# Designing a minibinder against ClpX

This site on ClpX, the ATP-binding subunit of the ATP-dependent Clp protease from Clostridioides, poses a problem of mixed chemistry. Its helices present leucines and phenylalanines close to lysines, an arginine and several polar groups. A binder has to cover the hydrophobic surface while leaving the charged and polar groups with either a partner or access to water.

Target sequence: MKKMCNWCGNRKDENEMEETKSGDYICLNCKGKIEKKEDVIENLRKNIKKPIDIIKYMDKFIIGQDKAKKMIATTIYNHYLSIINKVDVEKNNILLTGASGTGKTLIAKTLANFLDVPFVVADANTLTEAGYIGKDVESIIASLYNKANKNLNKTKYGIVFLDEIDKLAKNNTTYKNQVGKEGVQQALLKLIEGTICKIQDDITKDYVEIDTTNILFICGGAFVGIEDIIKERLHKKTIGFKSSLSLEETSLTKDEIRKNINIDDLYNFGMIPEFLGRFPVICNLETLDIEKVKLILKSEEGLIGDYNKLFELQDKELEFTEEALSLIANLAIEENVLMLGARGLKTFLSPFMTELMFCASNDNEQKYLITEERVKNFF

Starting minibinder, 65 residues: PFDYRGNPDLVKLVRFIEENDTPPARLMKEAYLEAKSGYQYIIKLAKLAQEDSDVLEAIIKVMDQ

Backbone model:
Amino acid sequence: MKKMCNWCGNRKDENEMEETKSGDYICLNCKGKIEKKEDVIENLRKNIKKPIDIIKYMDKFIIGQDKAKKMIATTIYNHYLSIINKVDVEKNNILLTGASGTGKTLIAKTLANFLDVPFVVADANTLTEAGYIGKDVESIIASLYNKANKNLNKTKYGIVFLDEIDKLAKNNTTYKNQVGKEGVQQALLKLIEGTICKIQDDITKDYVEIDTTNILFICGGAFVGIEDIIKERLHKKTIGFKSSLSLEETSLTKDEIRKNINIDDLYNFGMIPEFLGRFPVICNLETLDIEKVKLILKSEEGLIGDYNKLFELQDKELEFTEEALSLIANLAIEENVLMLGARGLKTFLSPFMTELMFCASNDNEQKYLITEERVKNFF
Amino acid sequence: PFDYRGNPDLVKLVRFIEENDTPPARLMKEAYLEAKSGYQYIIKLAKLAQEDSDVLEAIIKVMDQ
Repeated sequence: MKKMCNWCGNRKDENEMEETKSGDYICLNCKGKIEKKEDVIENLRKNIKKPIDIIKYMDKFIIGQDKAKKMIATTIYNHYLSIINKVDVEKNNILLTGASGTGKTLIAKTLANFLDVPFVVADANTLTEAGYIGKDVESIIASLYNKANKNLNKTKYGIVFLDEIDKLAKNNTTYKNQVGKEGVQQALLKLIEGTICKIQDDITKDYVEIDTTNILFICGGAFVGIEDIIKERLHKKTIGFKSSLSLEETSLTKDEIRKNINIDDLYNFGMIPEFLGRFPVICNLETLDIEKVKLILKSEEGLIGDYNKLFELQDKELEFTEEALSLIANLAIEENVLMLGARGLKTFLSPFMTELMFCASNDNEQKYLITEERVKNFF
Repeated sequence: PFDYRGNPDLVKLVRFIEENDTPPARLMKEAYLEAKSGYQYIIKLAKLAQEDSDVLEAIIKVMDQ
């Protein structure tokens, strides 16, 4: 049933409307525009998520990354705690470093689903300076405004995730491309420091001004090749005034090297110092290799652990060989199932576990050793 | 295309595509119709989510229910 909004005159379905105390109708768009700043802050206070609750939610989807989860959750909490209490604290933006496949986008989308604030994900690689072909940096704020249902006061307290920030580095580019990418970093710096961003509403054609001071920025980048920069720095530190074989003889993994990332490595990679200065929180994300996936599969609190408990209720034992676990982990990695995180892995594996449970309920075996061959025959 | 009723998350995913006609839901429905098993469906969804972040967002919301 369509009703007319008493403020804009548009007709929409009744489920897109709210009835006022006077019996008139207001559309969600108009209601958002008249909300006071104090009402938005009170809603933030009611809905603020404590760090432990943010972590518990991320645990549903993000495998491992415990240090990063703690830092991200605490930084988000502190940001909104300062806003709610009207304390003028310097904004602590977050930089996530991690190779492709470490779950930067999954982290961003998981946080967006849990937090009751406007949240956008944008690709920094598609941005240009004003007057160049492509999207300008103000388009990010326009996207955030639309995510806030065009509510100015909600927009001012949103979160922006900028992916592929490493593509803006000046390293290994032509002079023309290098100038453009440094210009994008400078334009982003203005948004991150806080400015009045003028955007045009695509429907009304009116201009609106958005203060970006309280928008939290989270950046992500793979920083491909930074391992060599880190390794060189660690090699020099170990050598000191004399040669040492300790680092040259060790087989440090890519993750072990990246754990040592610092701001100087990012500067040497090609990010500008003023930009990096706005990201005091730097979190490195670890890759999910076969061994880490196998550890998660072996967890007593995981899917296989749950099925072990179900087998025990039937007086049966369930055990997977190392080869079987390796094949399952390999399949999950090769098919990119981990793109959906822990829940995706569980859902991927669940049909196999259902088949195992069906067989166990219908035979007299007491011990079920799941071999690589059994896994291969199912998948 | 396959029996999903024994898997709670697959039930939620199939219910979502049956109850919604959004662009992410349409892509997920196309994958469902082509999949011959629950695990193949998850593989197809992971591929879609890699290419389309709106699909990833929809999957997270459905799985969180």

All structures and binding effects described here are computed predictions, and experiments might show something different.

Design 1. N7H/L45V/M63E ranks far worse than the starting design and is set aside. Originally, binder Asn7 hydrogen-bonds from a loop to target Ser350, Leu45 grazes target Leu340, and Met63 lies against target Arg343, with a backbone hydrogen bond between them. The mutant cannot be placed reliably on the target, so its contacts are unknown. Burying a carboxylate at position 63 may be costly even beside an arginine, but any of the three mutations could be responsible.

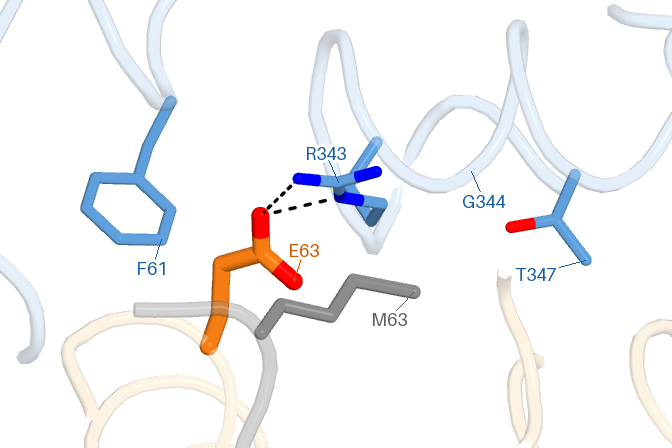
M63E near target Phe61, Arg343, Gly344 and Thr347, with the old side chain in gray, the new one in orange and target residues in blue. Each close-up shows one of several predicted models, with close polar atoms joined by dashes; some don't hold up in repeat predictions, and the text doesn't count them.

Design 2. Y39S is predicted to strengthen binding. Tyr39, in binder helix 3, rests against target Phe348, Phe378 and Phe379. Serine gives up Phe378, keeps the other contacts and adds a hydrogen bond to the backbone of Phe348. A short side chain seems to put its hydroxyl where the target's main chain can use it, even in aromatic surroundings. This becomes the best design so far.

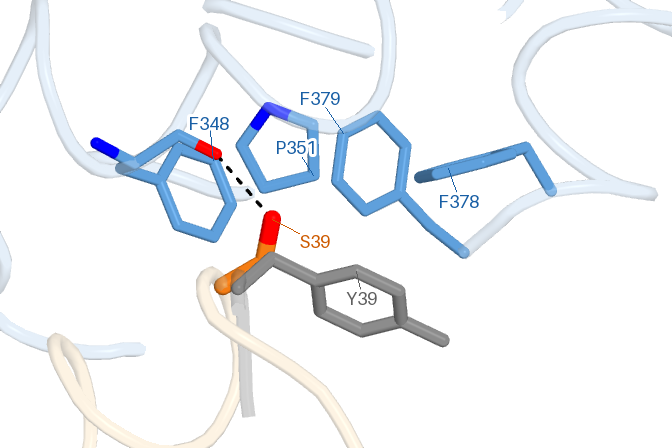
Y39S beside target Phe348, Pro351, Phe378 and Phe379.

Design 3. I43L brings a predicted loss. Both residues touch target Glu335 and Phe348 from helix 3, but with leucine in place the neighbouring binder Ile42 loses its contact with target Val337. The two side chains are isomers, so the likely cause is shape: moving the branch point may disturb the packing next door. Ile43 stays.

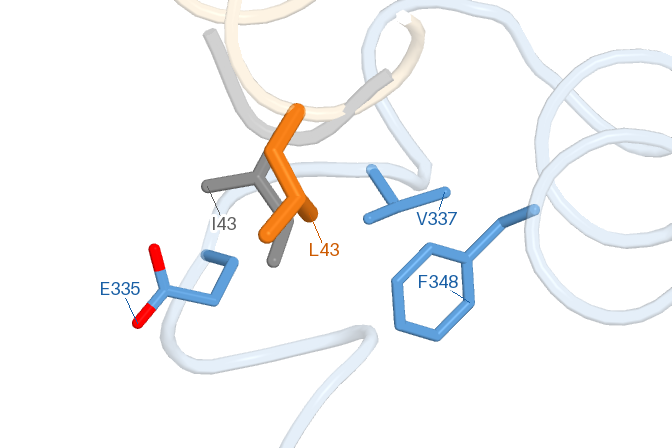
I43L with target Glu335, Val337 and Phe348.

Design 4. With L10M/A46K/M63E, the design is expected to be a much weaker binder, and it is dropped. Beforehand, binder Leu10 contacts target Thr347, Ala46 sits against target Leu340, and Met63 meets target Arg343. No dependable bound structure emerges afterwards. A long, charged lysine may fit poorly where alanine meets a leucine, and M63E is again a suspect, though neither is tested alone.

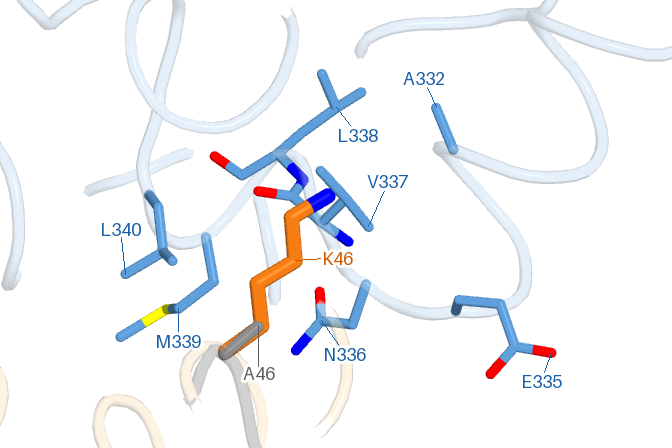
A46K, overlaid on the earlier design's pose, near target Glu335, Asn336, Met339 and Leu340.

Design 5. L10H/S39M/A46S ranks far worse than the best design so far, which is retained. The mutations alter the binder's contacts with target Thr347, Phe348, Phe379 and Leu340, and the resulting complex is too uncertain to interpret. Methionine lacks the hydroxyl of Ser39, while histidine and serine bring polarity to positions that were nonpolar. Any of these changes could contribute.

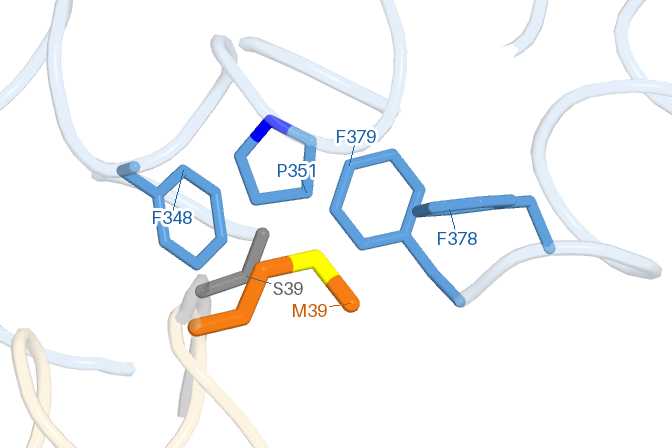
S39M near target Phe348, Pro351, Phe378 and Phe379.

Design 6. S39M/I42Y/I43N is predicted to weaken binding greatly and is not kept. All three original helix 3 residues touch target Phe348, and binder Ile42 also reaches target Val337 and Thr347. The mutant has no trustworthy placement. Plausibly, losing a hydroxyl, adding a bulky ring and making a hydrophobic position polar are together more than this patch tolerates.

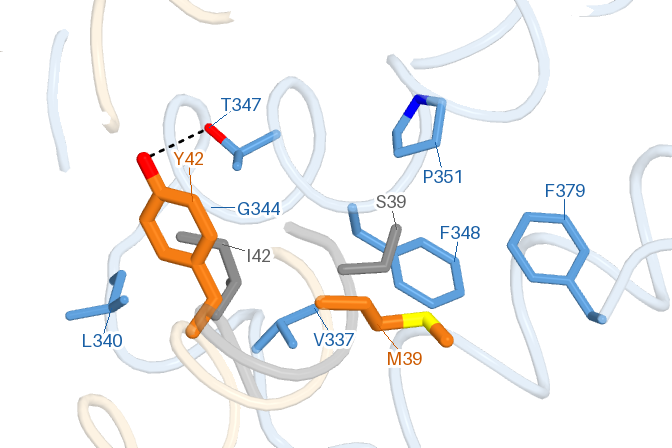
I42Y and S39M with target Val337, Leu340, Thr347, Phe348 and Phe379.

Design 7. L10R/L45Q/K47Y gives a large predicted loss and is discarded. Binder Leu10 lies against target Thr347, whereas Leu45 only brushes target Leu340 and Lys47 has no consistent partner. How the mutant would sit is unresolved. Charge at position 10 could spoil the local packing, or glutamine at 45 could unsettle the binder's own fold, but this design cannot separate such possibilities.

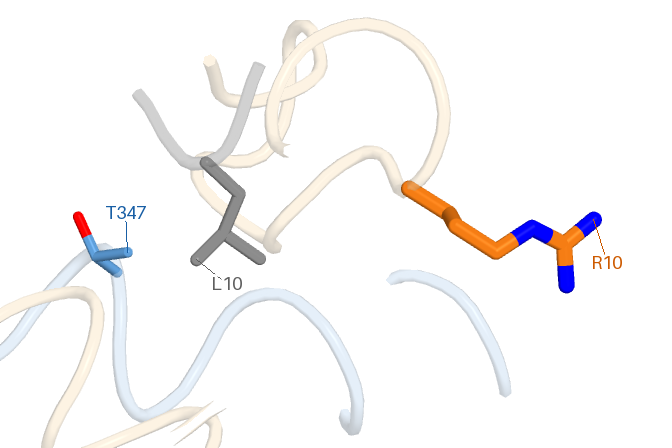
L10R, overlaid on the earlier design's pose, beside target Thr347.

Design 8. T22S leaves predicted binding essentially unchanged. Neither residue at this binder loop position makes a lasting contact with the target, which fits the neutral result. Elsewhere, binder Asp64 picks up a contact with target Phe61 without evident benefit. Thr22 is retained.

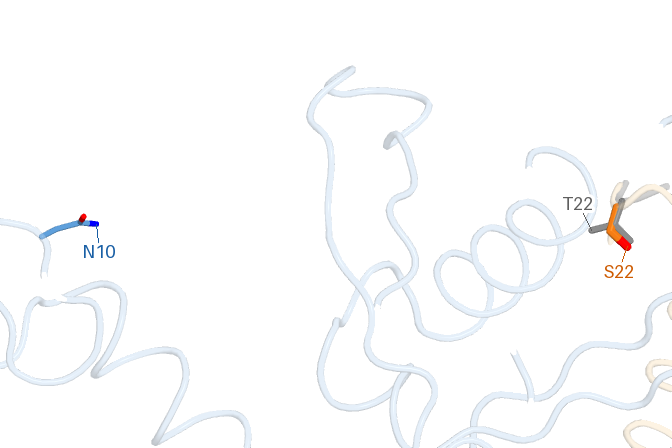
T22S with target Asn10.

Design 9. The D9L mutant is predicted to bind more weakly. Asp9, in binder helix 1, forms a salt bridge with target Arg343 and a hydrogen bond to target Thr347. Leucine still touches both but can make neither polar interaction, and a new contact between binder Asp64 and target Phe61 does not compensate. Charge pairing appears to matter more here than simply covering the surface, and Asp9 stays.

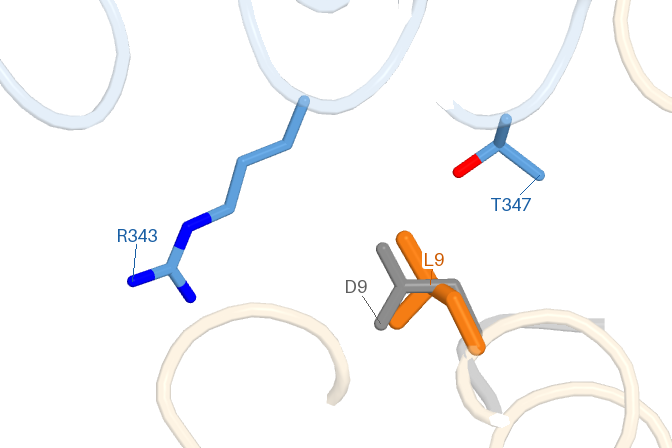
D9L next to target Arg343 and Thr347.

Design 10. M63F yields a predicted gain and is carried forward with Y39S. In binder helix 4, phenylalanine preserves methionine's packing and backbone hydrogen bond with target Arg343 and also reaches target Gly344. Glycine has no side chain, so it may leave room for a flat ring to settle against the helix. The gain comes despite binder Gln50 losing touch with target Met339.

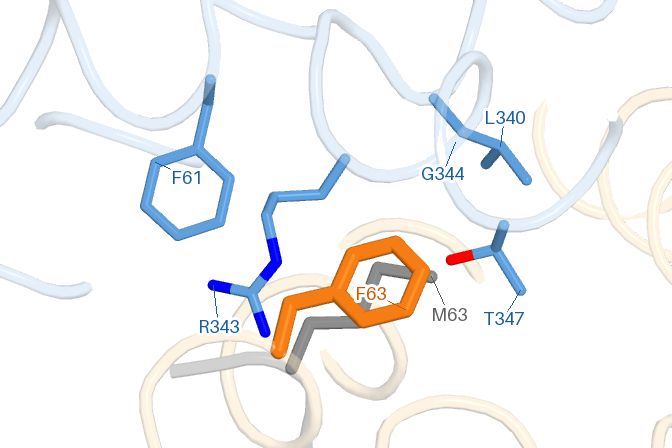
M63F among target Phe61, Leu340, Arg343, Gly344 and Thr347.

Design 11. A49Q/S53A/E57D ranks worse and is not adopted. Binder Gln49 makes fuller contact with target Leu340 than alanine does, Ala53 gains a backbone hydrogen bond to target Lys109, and Gln50 regains target Met339. However, binder Glu57 forms salt bridges with target Lys109 and Lys147, and the shorter Asp57 reaches only Lys109. Binder Gln50 also loses its hydrogen bond to target Asn336, and Leu56 parts from target Thr105. The lost interactions may outweigh the new ones, although no single mutation can be blamed.

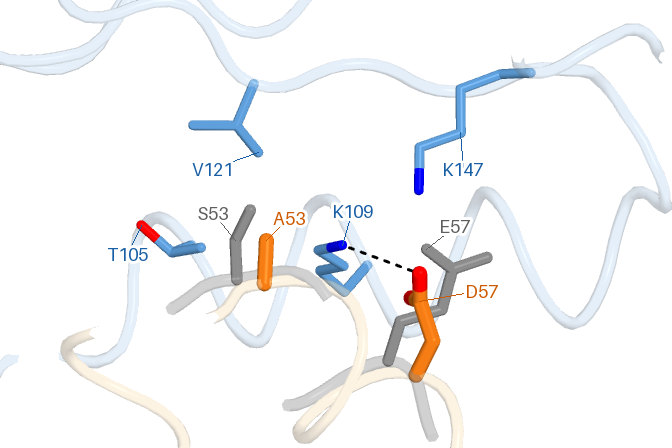
E57D and S53A with target Thr105, Lys109, Val121 and Lys147.

Design 12. With L10F/K12R/A46G, the design is predicted to bind more tightly, and it becomes the best design so far. In helix 1, Phe10 keeps leucine's contact with target Thr347 and extends to target Pro351, while Arg12, like the lysine it replaces, puts positive charge near target Arg343. In helix 3, Gly46 only skims target Leu340, where alanine makes a firmer contact, but binder Lys47 now touches target Asn336 and Gln50 recovers target Met339. The larger ring may add useful packing, and removing a methyl group may let helix 3 settle differently. The credit belongs to the combination.

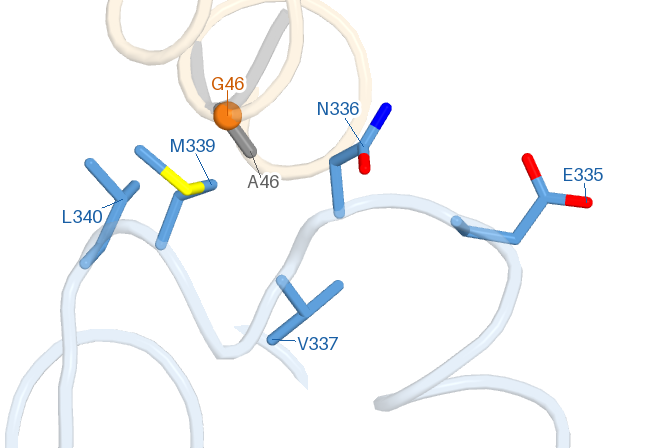
A46G near target Glu335, Asn336, Val337, Met339 and Leu340.

Design 13. L56F is predicted to weaken binding sharply. Leu56, in binder helix 4, fits against target Thr105, Leu106 and Lys109, and phenylalanine trades Thr105 for target Met339. The effects spread: binder Glu57 and Ile60 lose their packing against target Lys109, and binder Lys47 loses target Asn336. The ring is probably too bulky for this spot and displaces its neighbours. Leu56 stays.

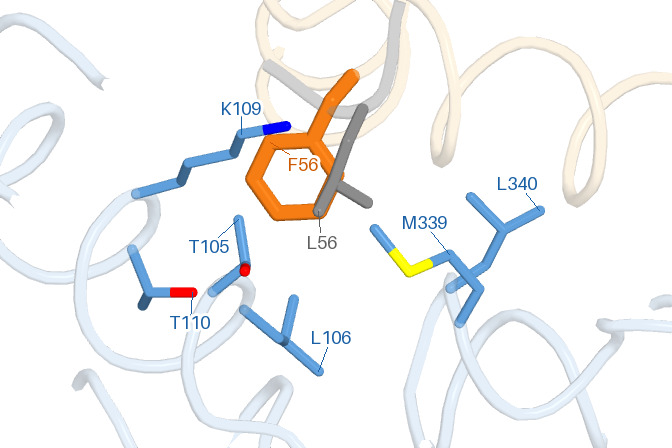
L56F among target Thr105, Leu106, Lys109 and Met339.

Design 14. E51K ranks about the same as the best design so far and is not taken up. Neither glutamate nor lysine at this helix 3 position engages the target steadily, which probably explains why even a charge reversal matters so little.

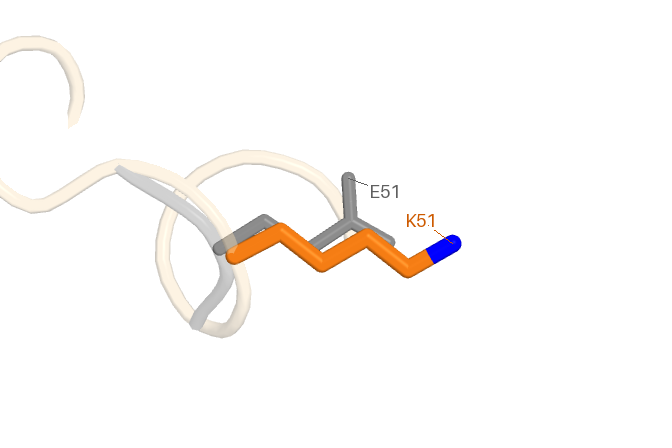
E51K, with no target residue near enough to be drawn.

The best design overall is design 12, which carries L10F/K12R/Y39S/A46G/M63F. It ranks far better than the starting design, and its interface is predicted with confidence.

Final sequence: PFDYRGNPDFVRLVRFIEENDTPPARLMKEAYLEAKSGSQYIIKLGKLAQEDSDVLEAIIKVFDQ

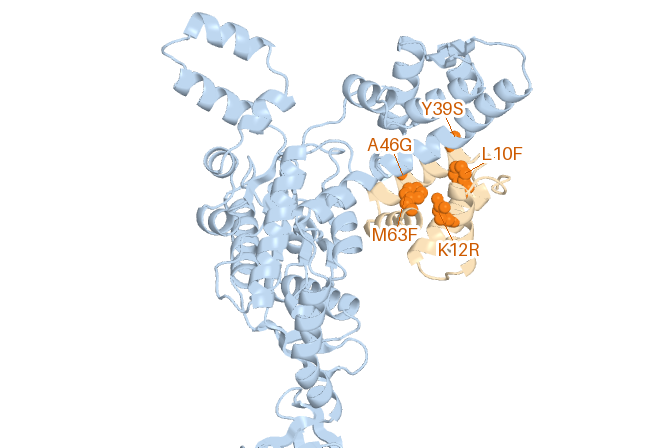
The final complex, with the target in pale blue, the binder in pale orange and side chains that differ from the start as orange spheres.

The predictions favor a binder that matches side-chain size closely to each hydrophobic patch. Along helix 3, this means Ile42 and Ile43 against target Phe348, with a small hydrogen-bonding serine at 39. Along helix 4, Leu56 and Ile60 cover target Leu106 and Lys109, Ile59 meets target Leu340, and an aromatic ring at 63 lies against target Phe61, Arg343 and Gly344. Binder Phe10, Arg12 and Gly46 are supported only as a set.

Around this packing, the predictions favor acidic partners for the target's basic residues. The clearest case is binder Asp9 with target Arg343. The final model also pairs binder Asp54 and Glu57 with target Lys109 and Lys147, and binder Asp64 with target Lys60, while binder Asn7 and Gln50 hydrogen-bond to target Ser350 and Asn336, respectively.

The single mutations to avoid are phenylalanine at binder position 56 and leucine at 9 or 43. New charged or polar side chains at 10, 43, 45, 46 or 63, methionine at 39, a bulky ring at 42 and a shorter acid at 57 also look unfavorable, though less certainly, since each appears only alongside other mutations.